Client: The target is the bacterial phosphohistidine phosphatase SixA: MNLYLMQHGACLPQEVNSNQPLSPVGQSQMIATAQAMRVMGLWFDALLTSPRSAAVQTSRIVAEGLGYAASSVTAFAGLEPGVSIKICLEELRVCERYQSVFLCGELPLIADLASHLLTSGPRLSLALEGGALLAIGVNSLNSRSGSLRWLLQGPQLQMIASS

The starting nanobody, numbered sequentially, is: QVQLQESGGGTVQPGGSLKLSCSAAPESFSRFSSMGWFRQAPGQEREFVAGINAYDGSTYYADSVKGRFTISRDNAMNAVYLQMNSVKAEDTAVYYCAASVITLRGREPEDYNYWGQGTQVTVSS

Consultant: All structures and binding changes here are computed, not measured.

Client: What is the effect of Y55W+D111E+Y112D on binding?

Consultant: Strongly negative, in the prediction. In the parent, here the starting nanobody, Y55 in CDR2 hydrogen-bonds to the backbone of target A75. In CDR3, D111 forms a salt bridge with target R97, and the Y112 backbone bonds to target R93. The candidate has no reliable placement, so the damage cannot be traced to one mutation, and it is dropped.

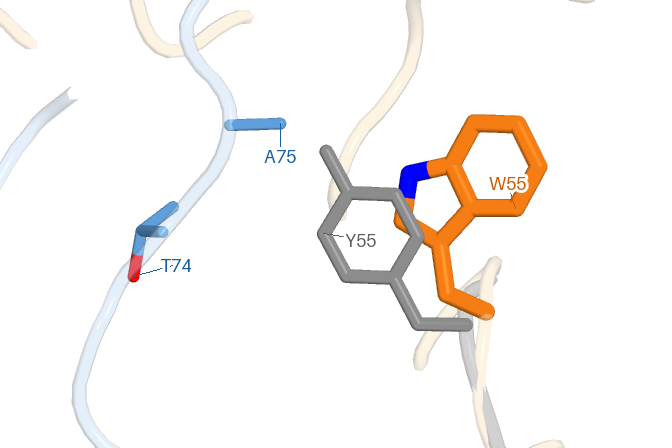
Y55W overlaid on the parent's pose near target T74 and A75, with the old side chain gray, the new one orange and target residues blue. Here and below, any dashes link polar atoms that lie close in one sampled model; the discussion ignores those that don't recur across predictions.

Client: Is V101P+N113G a better binder than the parent?

Consultant: No, it is predicted to be much poorer. Binder V101 rests against target F76 and E91, while binder N113 hydrogen-bonds to the E91 backbone. Proline restricts a backbone and glycine loosens it, so the pair may reshape CDR3. No dependable complex emerges.

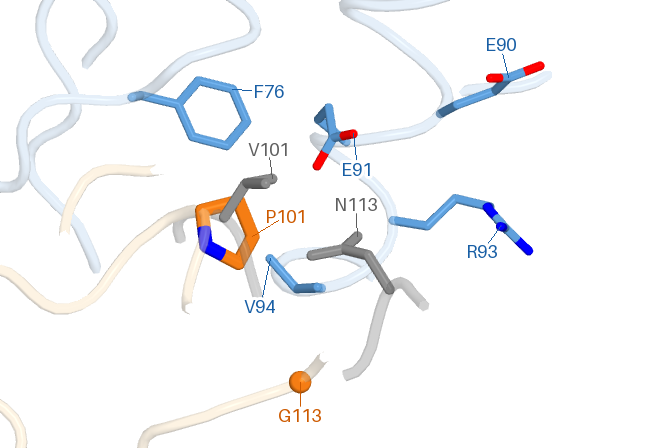
V101P+N113G beside target F76, E91 and R93.

Client: Is A54L+T103N likely to gain or lose affinity?

Consultant: It is likely to gain, by the prediction, and becomes the parent. Binder position 54 makes no lasting contact either way, and 103 only shifts from grazing target V94 to grazing T74. Elsewhere, binder L104 gains packing on V94, and binder S33 replaces Y55 in bonding to the target's A75 backbone. Any benefit therefore seems indirect, perhaps from loops settling differently.

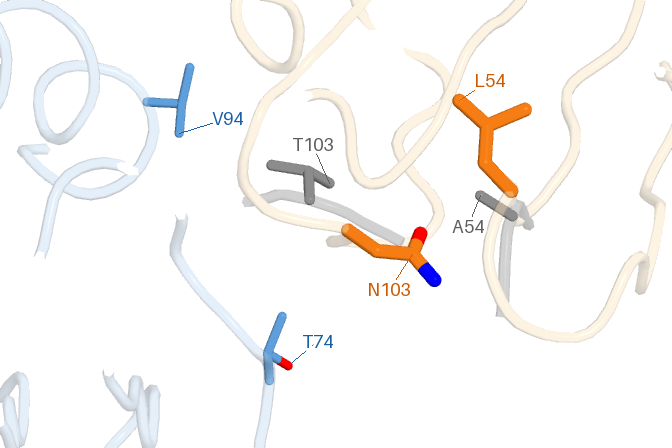
T103N+A54L, with target T74 and V94.

Client: What does R31I+I102V do to binding?

Consultant: The predicted effect is strongly negative, with no trustworthy pose. R31 in CDR1 lies against target A77 and forms a salt bridge with E91, which isoleucine cannot do. Binder I102 nestles among target L48, F76, L92, V94 and C95, and valine has one less carbon to fill that hydrophobic patch. Either loss could matter.

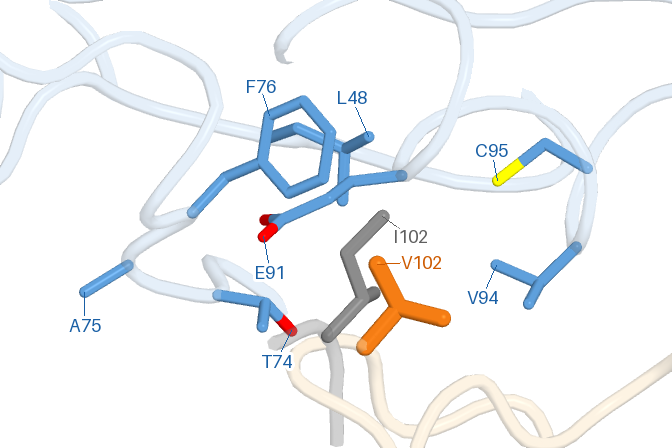
I102V among target L48, F76, V94 and C95.

Client: Does R31G+N113Q improve on the parent?

Consultant: No, it is modelled as far poorer and finds no convincing position. Glycine removes binder R31's packing on target A77 and its charge pairing with E91. Glutamine keeps N113's amide but extends it, possibly beyond a good fit to the E91 backbone.

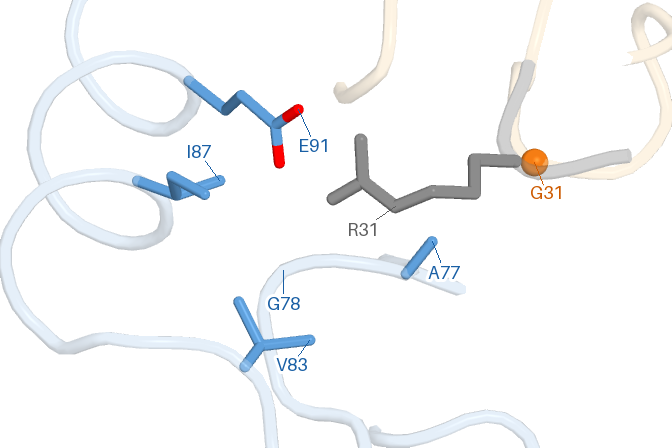
R31G overlaid on the parent's pose near target A77, I87 and E91.

Client: Would R31G+V101K gain or lose affinity?

Consultant: It is expected to lose heavily. The binder again gives up its R31 salt bridge, and puts a long, charged side chain where V101 meets target F76 and E91. Lysine might in principle pair with E91, but no credible pose suggests such a rescue.

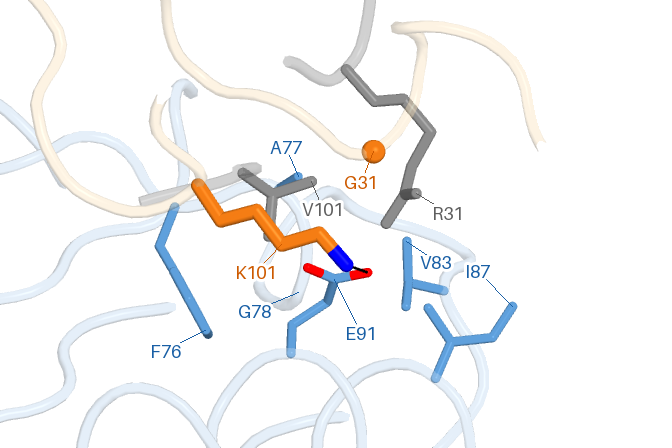
V101K+R31G near target F76, A77 and E91.

Client: What is the effect of V101L+N103D?

Consultant: Strongly negative, as computed. Leucine stays hydrophobic but needs more room against target F76 and E91. Aspartate adds a charge where binder N103 just brushes target T74. Crowding is plausible, though with no settled pose it remains a guess.

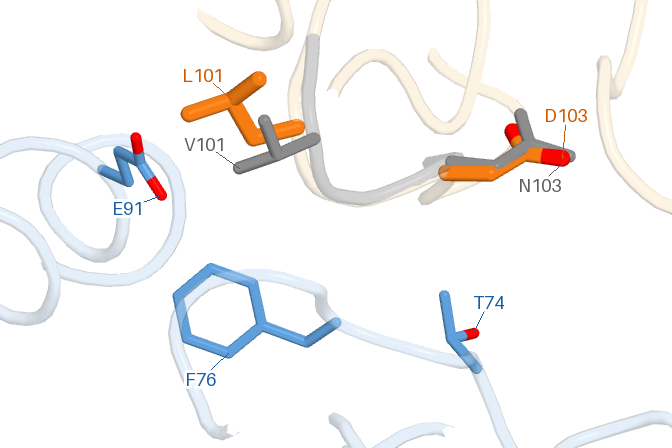
V101L+N103D beside target T74, F76 and E91.

Client: Is V101P+N113G better now that the parent carries A54L+T103N?

Consultant: No, it is again predicted to be far poorer, without a dependable complex. This parent still uses V101 against target F76 and E91, and N113 at the E91 backbone. Its added mutations do not make the pair tolerable.

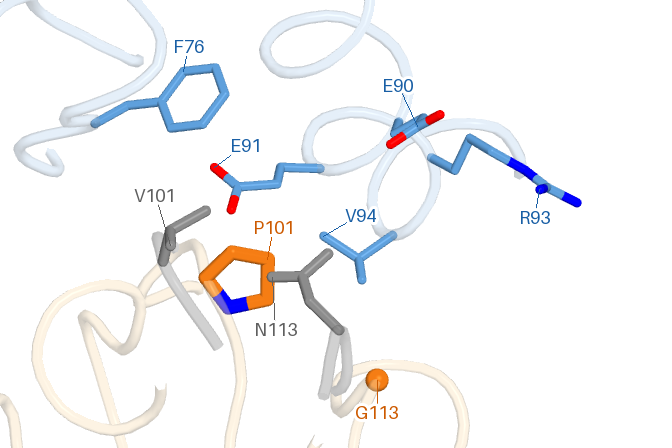
V101P+N113G near target F76, E90 and E91.

Client: Is V101L+N113D likely to gain or lose affinity?

Consultant: A large loss is predicted, and its placement is uncertain. Besides adding bulk beside target F76, it replaces binder N113's amide with a carboxylate. That normally cannot donate a hydrogen bond to the target's E91 backbone, and may be repelled by the acidic E90 and E91.

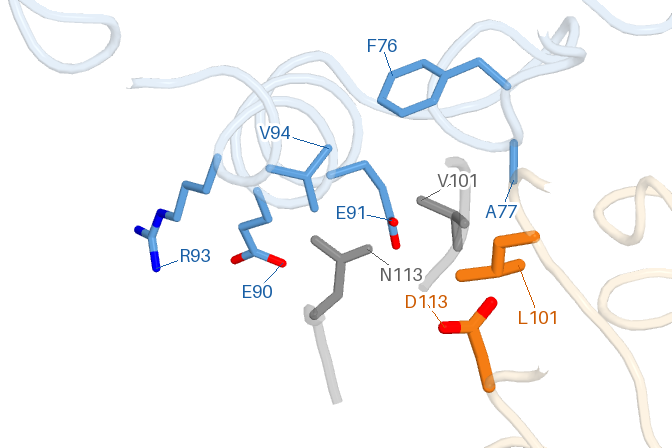
V101L+N113D beside target F76, E90 and E91.

Client: How does R31K+S100P affect binding?

Consultant: Very negatively, in the model, which cannot place it reliably. Lysine keeps the charge that binder R31 offers target E91, but lacks arginine's flat, multiply bonding tip. Binder S100 hardly meets target V94, yet proline there could bend CDR3. The pair does not show whether lysine alone would serve.

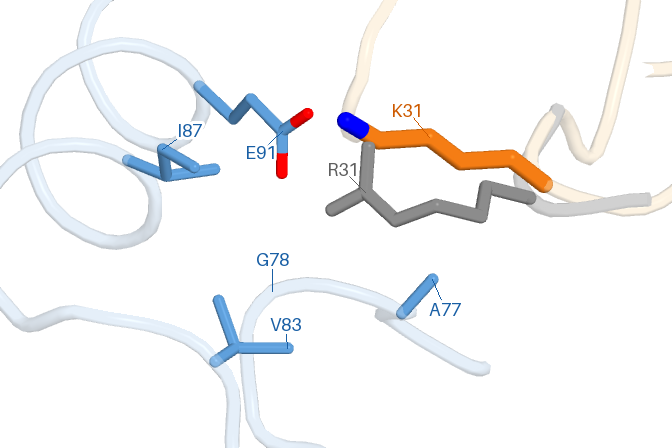
R31K overlaid on the parent's pose near target A77, I87 and E91.

Client: Is Y112V+Y114L a better binder?

Consultant: No, it is expected to be much poorer, with no clear pose. Binder Y112 only skims target V94 in this parent, whereas Y114 both lies against E91 and hydrogen-bonds to it. Leucine has neither ring nor hydroxyl, making it the more obvious suspect, though Y112 may help support the loop.

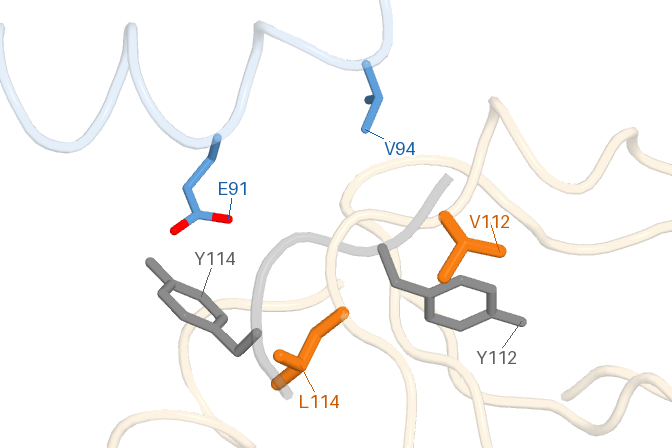
Y114L+Y112V near target E91 and V94.

Client: Would V101A+R105N gain or lose affinity?

Consultant: It is predicted to gain, and is the new parent. Binder A101 still reaches target F76 and E91, as valine does, so a methyl group appears sufficient there. Position 105 has no persistent target contact before or after. The contacts do not explain the gain or say which mutation supplies it.

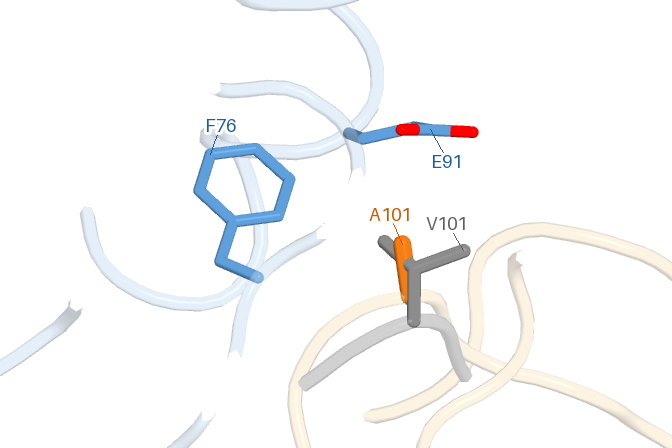
V101A against target F76 and E91.

Client: What is the effect of S34L+Y55K+N113A?

Consultant: Positive, in the prediction, so all three carry forward. Binder position 34 stays out of contact, and K55 gives up tyrosine's packing on target A75. A113 loses asparagine's packing and hydrogen bond at target E91, and instead bonds to R93 through its own backbone.

Meanwhile, binder R31 gains packing on target I87 and E91, and the backbone of binder E110 bonds to target R97. These gains apparently outweigh further losses: binder S33's bond to target A75, and binder L104's packing on target C95 and Y98.

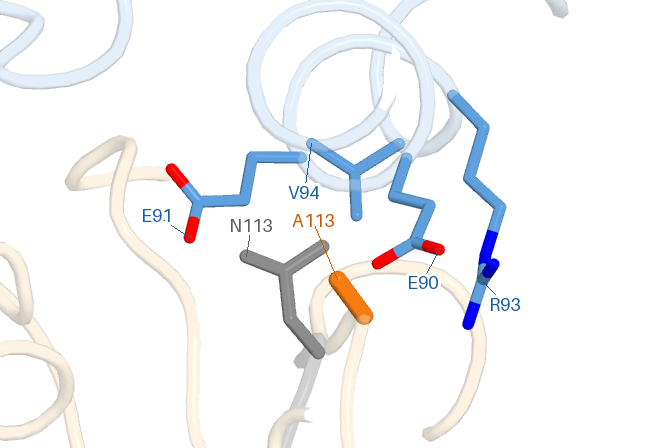
N113A beside target E90, E91, R93 and V94.

Client: Does A101V+A113N make a better binder?

Consultant: No, it is predicted to be poorer, so the alanines stay. Binder V101 touches the same target residues, F76 and E91, while N113 trades the R93 bond for its old contacts with E91. Binder L104 recovers target C95, but R31's extra packing on I87 and E91 disappears, as does E110's bond to R97. This suggests that small residues at these two positions, taken together, let neighbouring contacts form.

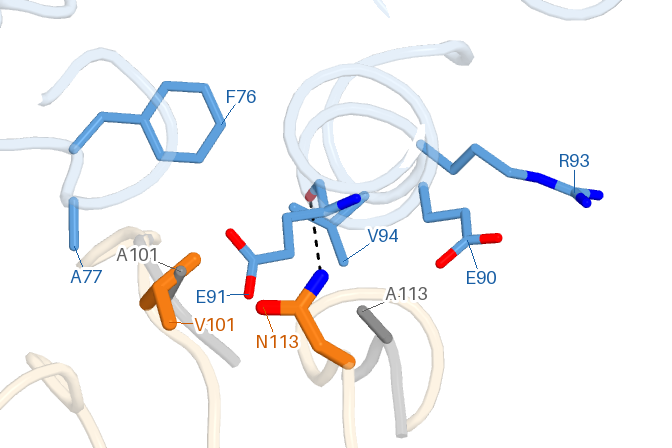
A101V+A113N near target F76, E91 and R93.

Client: Is R31W+E110D likely to gain or lose affinity?

Consultant: It is expected to lose a great deal, and is dropped. Binder W31 keeps arginine's packing on target A77, V83, I87 and E91 and adds G78, but a hydrogen bond replaces the salt bridge to E91. Binder D110 keeps the backbone bond to target R97 and also packs against it.

Binder N103 gains a backbone bond to target T74, and L104 regains C95 and Y98, while Y114 loses its bond to target E90. The added packing seems not to repay weaker polar pairing with the two glutamates, though neither mutation is tested alone.

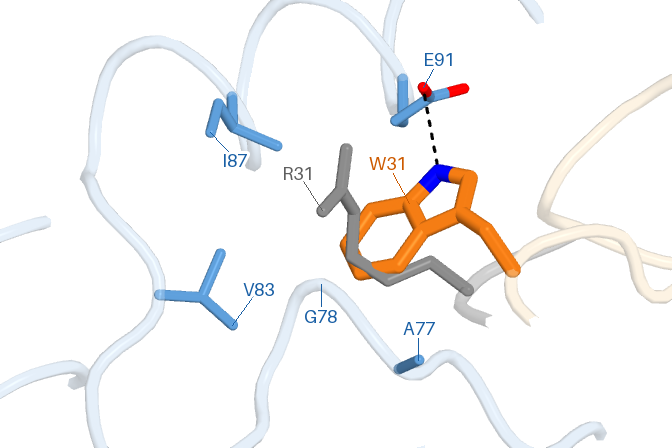
R31W among target A77, G78, V83, I87 and E91.

Client: Which design is best overall?

Consultant: The one carrying S34L+A54L+Y55K+V101A+T103N+R105N+N113A. It is predicted to bind far better than the starting nanobody, with a confidently modelled interface.

Its sequence is: QVQLQESGGGTVQPGGSLKLSCSAAPESFSRFSLMGWFRQAPGQEREFVAGINLKDGSTYYADSVKGRFTISRDNAMNAVYLQMNSVKAEDTAVYYCAASAINLNGREPEDYAYWGQGTQVTVSS

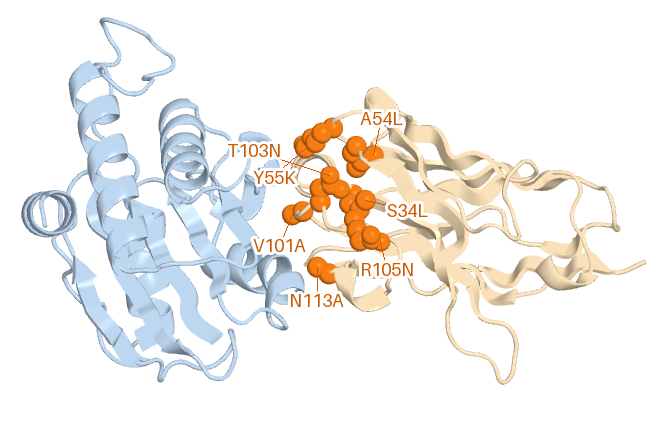
The whole final complex, with the target pale blue, the binder pale orange and side chains that differ from the start as orange spheres.

Client: What does this target want from a binder?

Consultant: The predictions favor polar partners for its charged residues, around a hydrophobic anchor. Binder R31 pairs with target E91 while lying along A77, V83 and I87, and binder Y114 hydrogen-bonds to E90 and E91. Binder I102 fills the patch formed by target L48, F76, L92 and V94, with L104 also covering V94. Acidic binder D111 pairs with target R97, and the backbones of binder E110 and A113 bond to R97 and R93.

They also favor alanine at binder 101 and 113 together. They argue against bulk or proline at 101, glycine, glutamine or aspartate at 113, and replacing R31, I102 or Y114. Those warnings all come from combined mutations, so each is provisional, and extra contacts alone do not guarantee better predicted binding.